Nanobody side chains at a charged helix and its neighbouring loop

A surface that mixes charged side chains, small hydrophobic ones and exposed backbone sets a binder a difficult chemical problem. Polar groups that give up their water need new partners, while nonpolar groups need a close fit. The site considered here is such a surface, on a helix-hairpin-helix DNA-binding motif class 1 domain-containing protein from Myxococcia, and the binder is a nanobody of 122 residues.

The target sequence, which may be one domain of the protein, is: MKRLFVHLLLAMSALQALPAGAVDGRVGLLDQGPPSVTQDPRININQAPPEELVKLPGIGPSRAEAIVAEREKRRFRRIEDIIRVPGIGRKTFGRIRHSIRVR

The starting nanobody is: QVQLAESGGGLVQAGGSLRLSCAASGRSIDNYAMGWFRQAPGKERDFVAGIIMSSGSTYYADSVKGRFTITRDNYKNTLYLQMDSLKPEDTAVYYCKGSDILLSISESIPVWGQGTLVTVSS

Predicted structure:
């Protein structure tokens, strides 16, 4: 599994040459970001596994499970919706808001 | 690929009970978040109950707490919903849903069963 994952990453590296079609977005790309191959470092709270969720400040295993439970009930539409998760309030949201995304 | 098949629906009088089953095939659901949803005619699909298969942690919609119980059988790769004290407003098609929550690979499109009809008559 891990070896297969590494080989997939190498294949993606070769595909990065294709987004050189980003010739289109020279100066504008700096403001709007590079082609679609740019990885987003934020954690997707609708999809991330518990092992990724626990990397967030103030999110232990119990809160990570609660996040999963809440998104299975109803997906988060905005990052602020994470406050509905039991044990996650405005203080924890303030610590994580720049590290999470919903899509 | 996981495939889900619901069973156990039917007609029951108010105050009665039913047990729904959701049999999973293809691969183990041990690392899934599993759940039941329902859709009444003309309404949106609503959450009913869920379980994290690995830990056994359960959670319920307020409208069913104390009446419905979700359980698992990891050996049979199966999810159950025991529905007690049924009311006419529980009439709906009930769907089983599964999501792989352990892998970081984003091929995890939720899997849905075909649904099973529960009719509660007064």
């Amino acid at each position: 599994m891990k070896r297969l994952f590494v080989h997939l990453l190498l294949a993606m590296s070769a595909l990065q040459a294709l987004p050189a079609g980003a010739v289109d977005g020279r100066v504008g790309l700096l403001d709007q970001g590079p082609p679609s191959v740019t990885q987003d470092p934020r954690i997707n709270i609708n999809q991330a596994p518990p092992e990724e969720l626990v990397k967030l400040p103030g999110i232990g295993p119990s809160r990570a499970e609660a996040i999963v439970a809440e998104r299975e009930k109803r997906r988060f539409r905005r990052i602020e919706d994470i406050i509905r998760v039991p044990g996650i309030g405005r203080k924890t949201f303030g610590r994580i808001r720049h590290s999470i995304r919903v899509r | 690929q996981v495939q889900l098949a619901e069973s156990g629906g039917g007609l029951v009088q108010a105050g009665g009970s039913l047990r729904l089953s959701c049999a999973a095939s293809g691969r183990s659901i041990d690392n899934y978040a599993m759940g039941w949803f329902r859709q009444a005619p003309g309404k949106e699909r609503d959450f009913v109950a869920g379980i994290i298969m690995s830990s056994g942690s359960t959670y319920y919609a307020d409208s069913v707490k104390g009446r419905f119980t979700i359980t698992r059988d990891n050996y049979k790769n199966t999810l159950y919903l025991q529905m007690d004290s049924l009311k006419p407003e529980d009439t709906a098609v009930y769907y089983c849903k599964g999501s792989d929550i352990l892998l970081s690979i984003s091929e995890s499109i939720p899997v849905w069963g075909q649904g099973t009809l529960v009719t509660v008559s007064s």

Residues are numbered sequentially along each chain, without an antibody numbering scheme. All structures are computed, and the effect of each mutation is inferred from a predicted interface rather than measured.

The site comprises a helical stretch of the target, from E65 to K73, and a nearby segment from N46 to P50 that is mostly loop. At the start, the binder's CDR2 residues I52, S55, S57 and Y59 lie along the helix, with framework F47 against target K73 and A33 of CDR1 against target E72. In CDR3, K97 and S99 engage target E72, while I101 and S104 reach toward the prolines. Each variant is built on the running best and compared with it, and mutations always refer to the binder.

The first variant combines S99R and I105T in CDR3. S99 donates a hydrogen bond to target E72, and I105 has no lasting contact with the target. With both mutations made, binding would probably be improved, and they are carried forward. The binder settles in a new position, with R99 lying against E72 in a salt bridge. T105 rests on target Q47, pairs backbone to backbone with it, and hydrogen-bonds to the backbone of target N46. Binder S104 also gains a bond to the Q47 backbone, although a few packing contacts elsewhere are lost. Both new side chains suit their partners, and this variant cannot divide the credit.

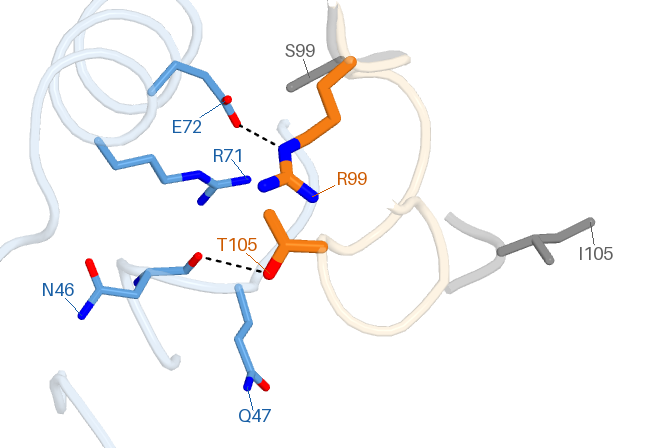
S99R and I105T near target N46, Q47, R71 and E72, with the old binder laid onto the new pose, old side chains in gray, new ones in orange and target residues in blue. Dashes in these pictures mark polar contacts in a single prediction; the text follows the consensus of the predictions, so the two can differ.

I109K replaces a CDR3 isoleucine that makes no persistent contact with the target. The I109K form is predicted to perform better than the running best, and it is kept. K109 is no more engaged than the isoleucine, and the bond from S104 to target Q47 disappears, so the contacts do not explain the gain.

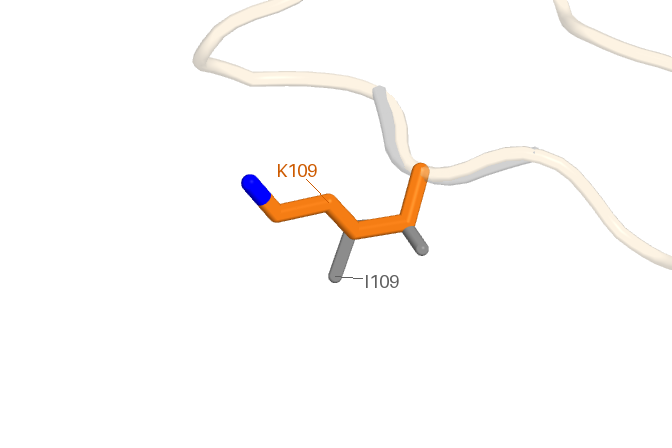
I109K, with no target residue close enough to be drawn.

I101K and L103I are introduced together in CDR3, where I101 rests on target V68 and L103 grazes target P49. Their predicted effect is to weaken binding greatly. Neither new side chain holds on to the target, the binder moves, and K97 loses a hydrogen bond it had been making to the backbone of target E72. A charged lysine is a plausible misfit beside a valine, but L103I may contribute as well.

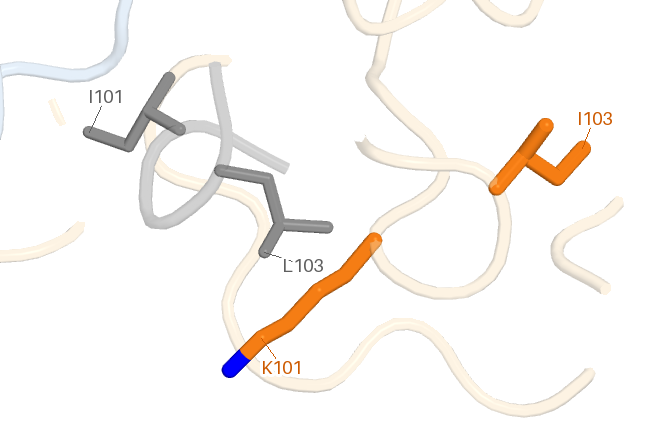
I101K and L103I, with the old binder laid onto the new pose and no target residue close enough to be drawn.

L103V shortens the leucine that grazes target P49. The resulting binder is likely to be tighter than the running best, according to the prediction, and it becomes the new running best with R99, T105 and K109 retained. V103 only brushes target Q47 and P49, but S104 recovers its bond to the Q47 backbone. The smaller side chain may let CDR3 sit more comfortably against the target loop.

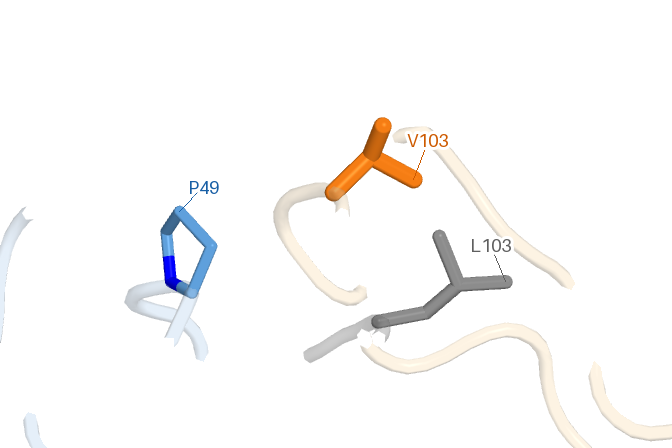
L103V beside target P49.

T105H changes the threonine that bonds to the backbones of target N46 and Q47 and lies against Q47. If this mutation were made, binding would probably be severely compromised. H105 keeps only a faint contact with Q47, and the hydrogen bonds from both positions 104 and 105 are gone. Histidine is polar, but its ring presumably cannot stand in for a small hydroxyl held close to the main chain.

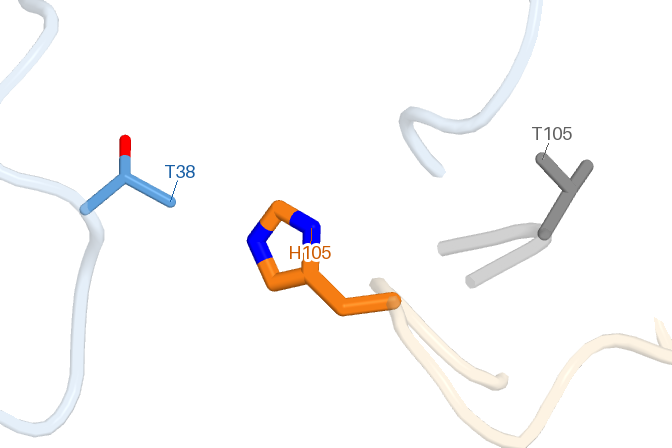
T105H with target T38, the old binder laid onto the new pose.

T105L and K109A pair a change at that same loop-binding threonine with one at a lysine that stays clear of the target. The double mutant is predicted to perform far worse than the running best. L105 still leans on target Q47, but the binder is displaced and neither residue 104 nor 105 hydrogen-bonds to the loop. A109 remains out of contact. The lost bonds point to the leucine, although this pair does not isolate it.

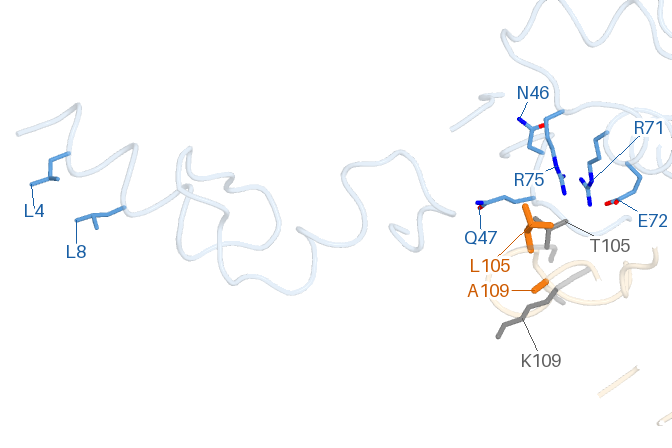
T105L and K109A with target L4, L8, N46, Q47, R71, E72 and R75.

V103L and K109E alter the valine that brushes target Q47 and P49 and reverse the charge at the noncontacting position 109. In the model, they weaken binding sharply. The contacts are essentially unchanged and offer no explanation. Restoring leucine undoes an earlier gain, and the glutamate may add an unfavorable charge near an acidic patch, but their shares are unknown.

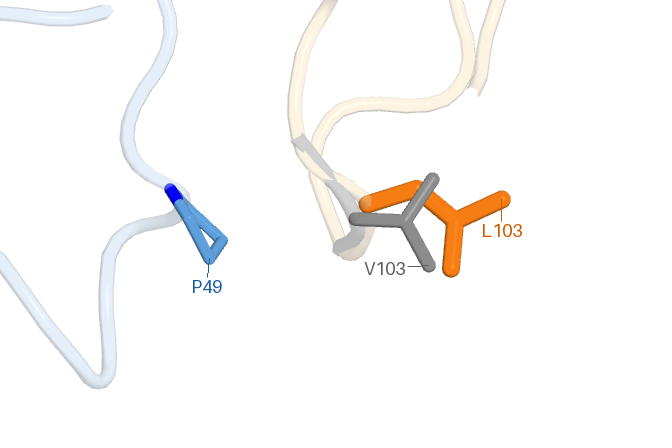
V103L beside target P49.

I52K and T105V affect both parts of the site, since I52 in CDR2 lies against target E65 and A69 while T105 holds the target loop. This binder is expected to be much looser than the running best. The model finds no reliable placement for it, so no new contacts can be described. Losing hydrophobic packing on the helix together with a hydroxyl at the loop may be more than the interface tolerates.

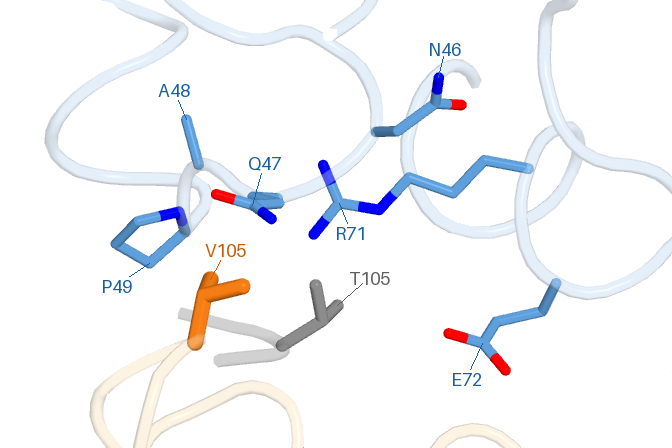
T105V with target N46, Q47, A48, P49, R71 and E72, the variant laid onto the earlier design's pose.

K109A is next made alone, removing a side chain that has no regular partner on the target. Binding would probably be about the same, and the running best keeps its lysine. A109 also makes no contact. A positive charge thus seems unnecessary here, and the earlier gain from I109K may owe more to removing isoleucine. The result also suggests that T105L drives the loss when paired with K109A.

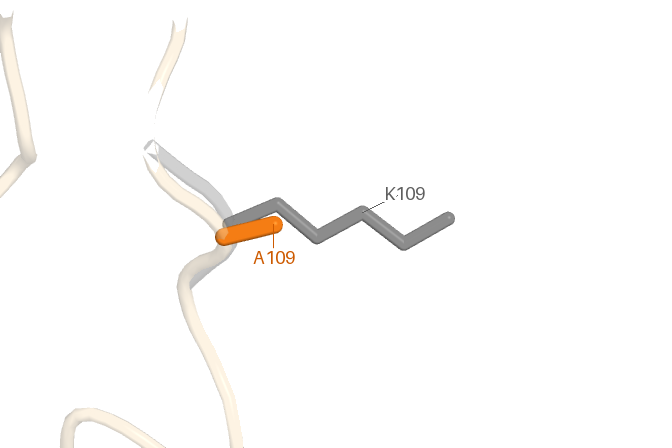
K109A, with the old binder laid onto the new pose and no target residue close enough to be drawn.

S55P replaces a CDR2 serine that hydrogen-bonds to target E65. Against the target, the S55P form is predicted to perform far worse than the running best. P55 touches E65 but cannot donate a hydrogen bond, having neither a hydroxyl nor a backbone NH. The carboxylate loses a partner, and the ring may also constrain CDR2 unfavorably.

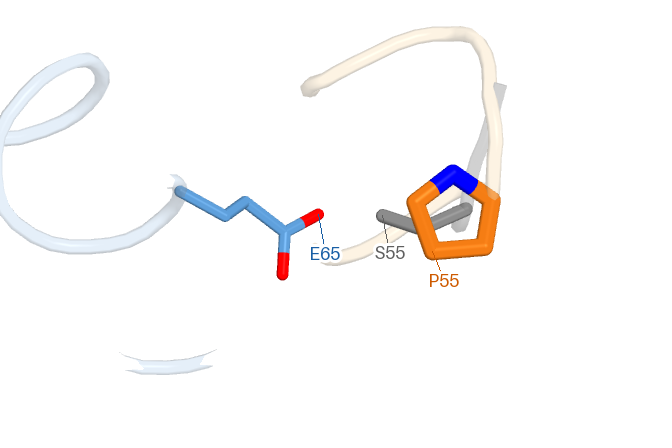
S55P beside target E65.

S55T and T105V change the serine bonded to target E65 and the threonine bonded to target N46 and Q47. Together they are computed to weaken binding greatly. T55 preserves the bond to E65 and adds some packing. V105 keeps the backbone pairing and packing with Q47 but loses the bond to N46, and binder S106 takes over from S104 in bonding to Q47. The missing hydroxyl at 105 is the visible defect, though a cost from T55 cannot be excluded.

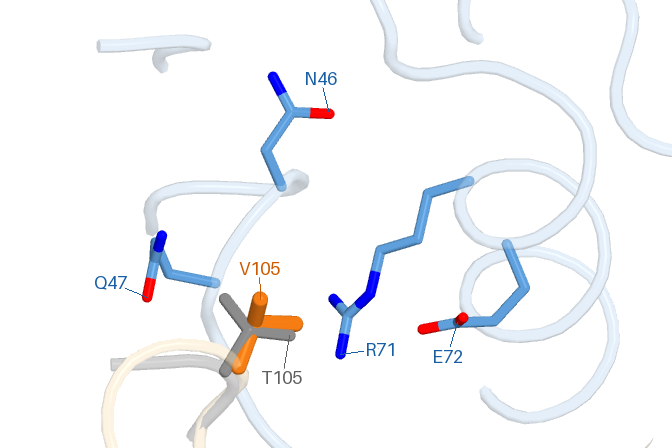
T105V with target N46, Q47, R71 and E72.

T105Y puts an aromatic side chain in place of the threonine that bonds to target N46 and Q47. The model makes this binder much looser than the running best. Y105 retains the backbone pairing and packing with Q47, and S106 gains a bond there. However, the binder moves, the N46 bond is lost, and S104 and K97 give up their bonds to the target backbone. The tyrosine hydroxyl probably lies too far from the main chain to replace that of threonine.

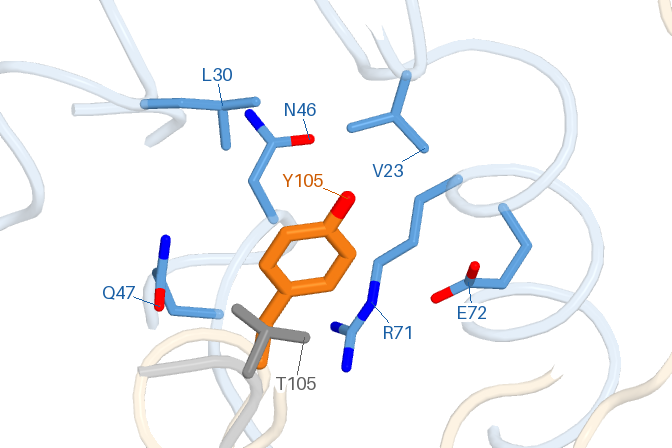
T105Y with target V23, L30, N46, Q47, R71 and E72, the old binder laid onto the new pose.

T105V on its own exchanges the hydroxyl of the threonine at target N46 and Q47 for a methyl group, leaving the shape nearly intact. With this mutation, binding would probably be compromised. V105 again keeps its hold on Q47 and loses N46, while S106 replaces S104 as a partner of Q47. This is the clearest evidence that the hydroxyl itself matters. The loss is smaller than when S55T or I52K accompanies it, which suggests that each of those adds its own cost.

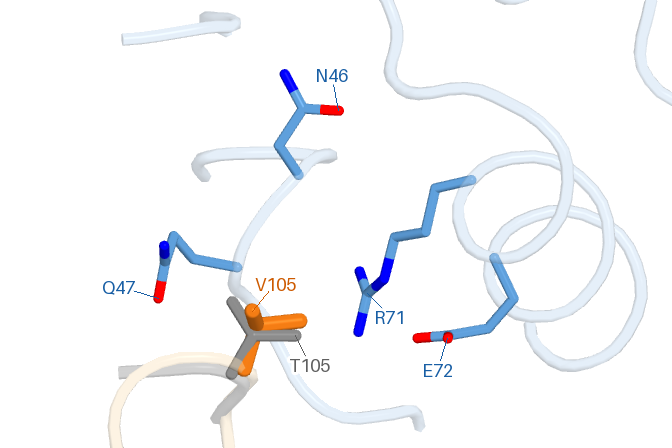
T105V with target N46, Q47, R71 and E72.

R99S returns the arginine that lies against target E72 and forms a salt bridge with it to the original serine. The R99S form is predicted to perform far worse than the running best. S99 scarcely reaches E72, and the binder slips: K97 loses its bond to the E72 backbone, I52 leaves target A69, and I101 moves from target V68 to P50. Extra packing by binder Y59 does not compensate. The reach and charge of arginine appear to hold the binder in register on the helix.

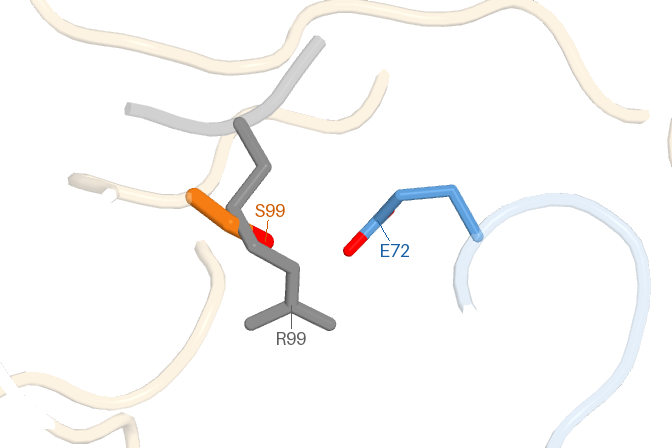
R99S beside target E72.

Y59F removes the hydroxyl from a CDR2 tyrosine that rests on target A69. Its predicted effect is to leave binding about as it is, and the tyrosine is retained. F59 contacts both A69 and K73 of the target, while K97 loses its bond to the E72 backbone. The ring, rather than the hydroxyl, seems to do the work here.

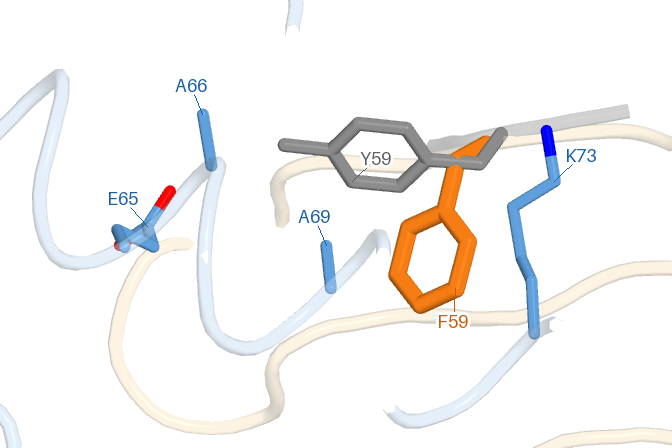
Y59F with target E65, A66, A69 and K73.

I101L replaces the isoleucine lying against target V68 with its isomer. This binder is expected to be much looser than the running best. L101 still meets V68, but the binder is repositioned, I52 loses target A69, and S104 loses its bond to target Q47. Hydrophobicity alone appears insufficient, and the branch near the backbone in isoleucine may help set the shape of CDR3.

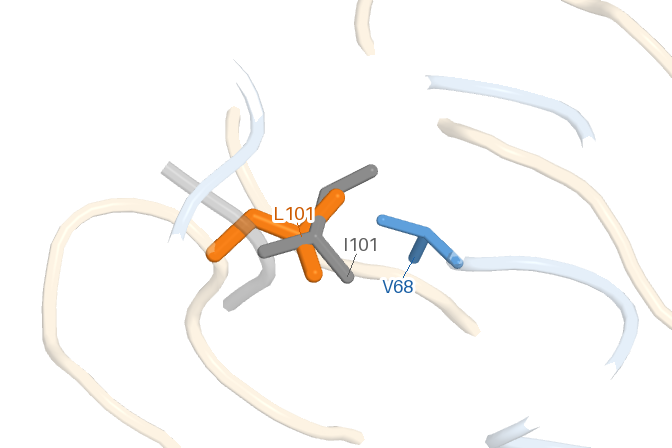
I101L beside target V68.

The best design overall carries S99R, L103V, I105T and I109K. It is predicted to bind far better than the starting nanobody, and its interface is modelled with confidence.

Its sequence is: QVQLAESGGGLVQAGGSLRLSCAASGRSIDNYAMGWFRQAPGKERDFVAGIIMSSGSTYYADSVKGRFTITRDNYKNTLYLQMDSLKPEDTAVYYCKGRDILVSTSESKPVWGQGTLVTVSS

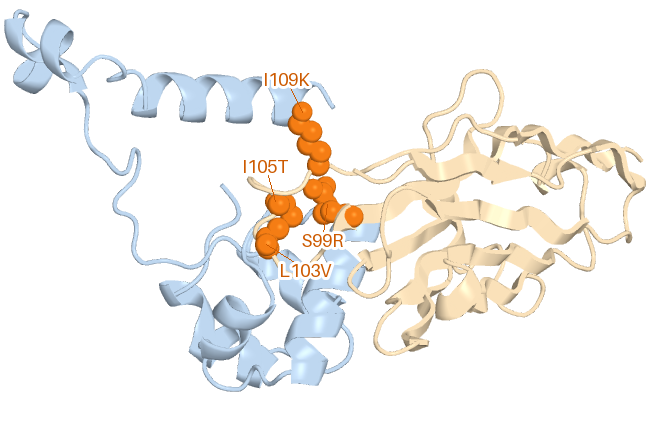
The final complex, with the target in pale blue, the binder in pale orange and the side chains that differ from the start as orange spheres.

The predictions favor a binder that grips both the helix and the loop of this target. Target E72 calls for a long, positively charged side chain at binder position 99, alongside the salt bridge from K97. The backbone at target N46 and Q47 calls for a small hydroxyl-bearing residue at 105, where threonine outperforms every alternative tried. Target E65 is met by hydrogen bonds from S55 and S57, of which only the former is tested. Between these polar anchors, the favored packing comes from isoleucine at 101 against target V68, I52 against target E65 and A69, and an aromatic ring, tyrosine or phenylalanine, at 59. Valine is preferred to leucine at 103, and lysine or alanine serves at 109.

The predictions disfavor bulky or purely nonpolar residues at 105, serine at 99, proline at 55 and even the conservative leucine at 101. Lysine at 52 or 101, threonine at 55, isoleucine at 103 and glutamate at 109 also warrant caution, although each appears only in combination with another mutation.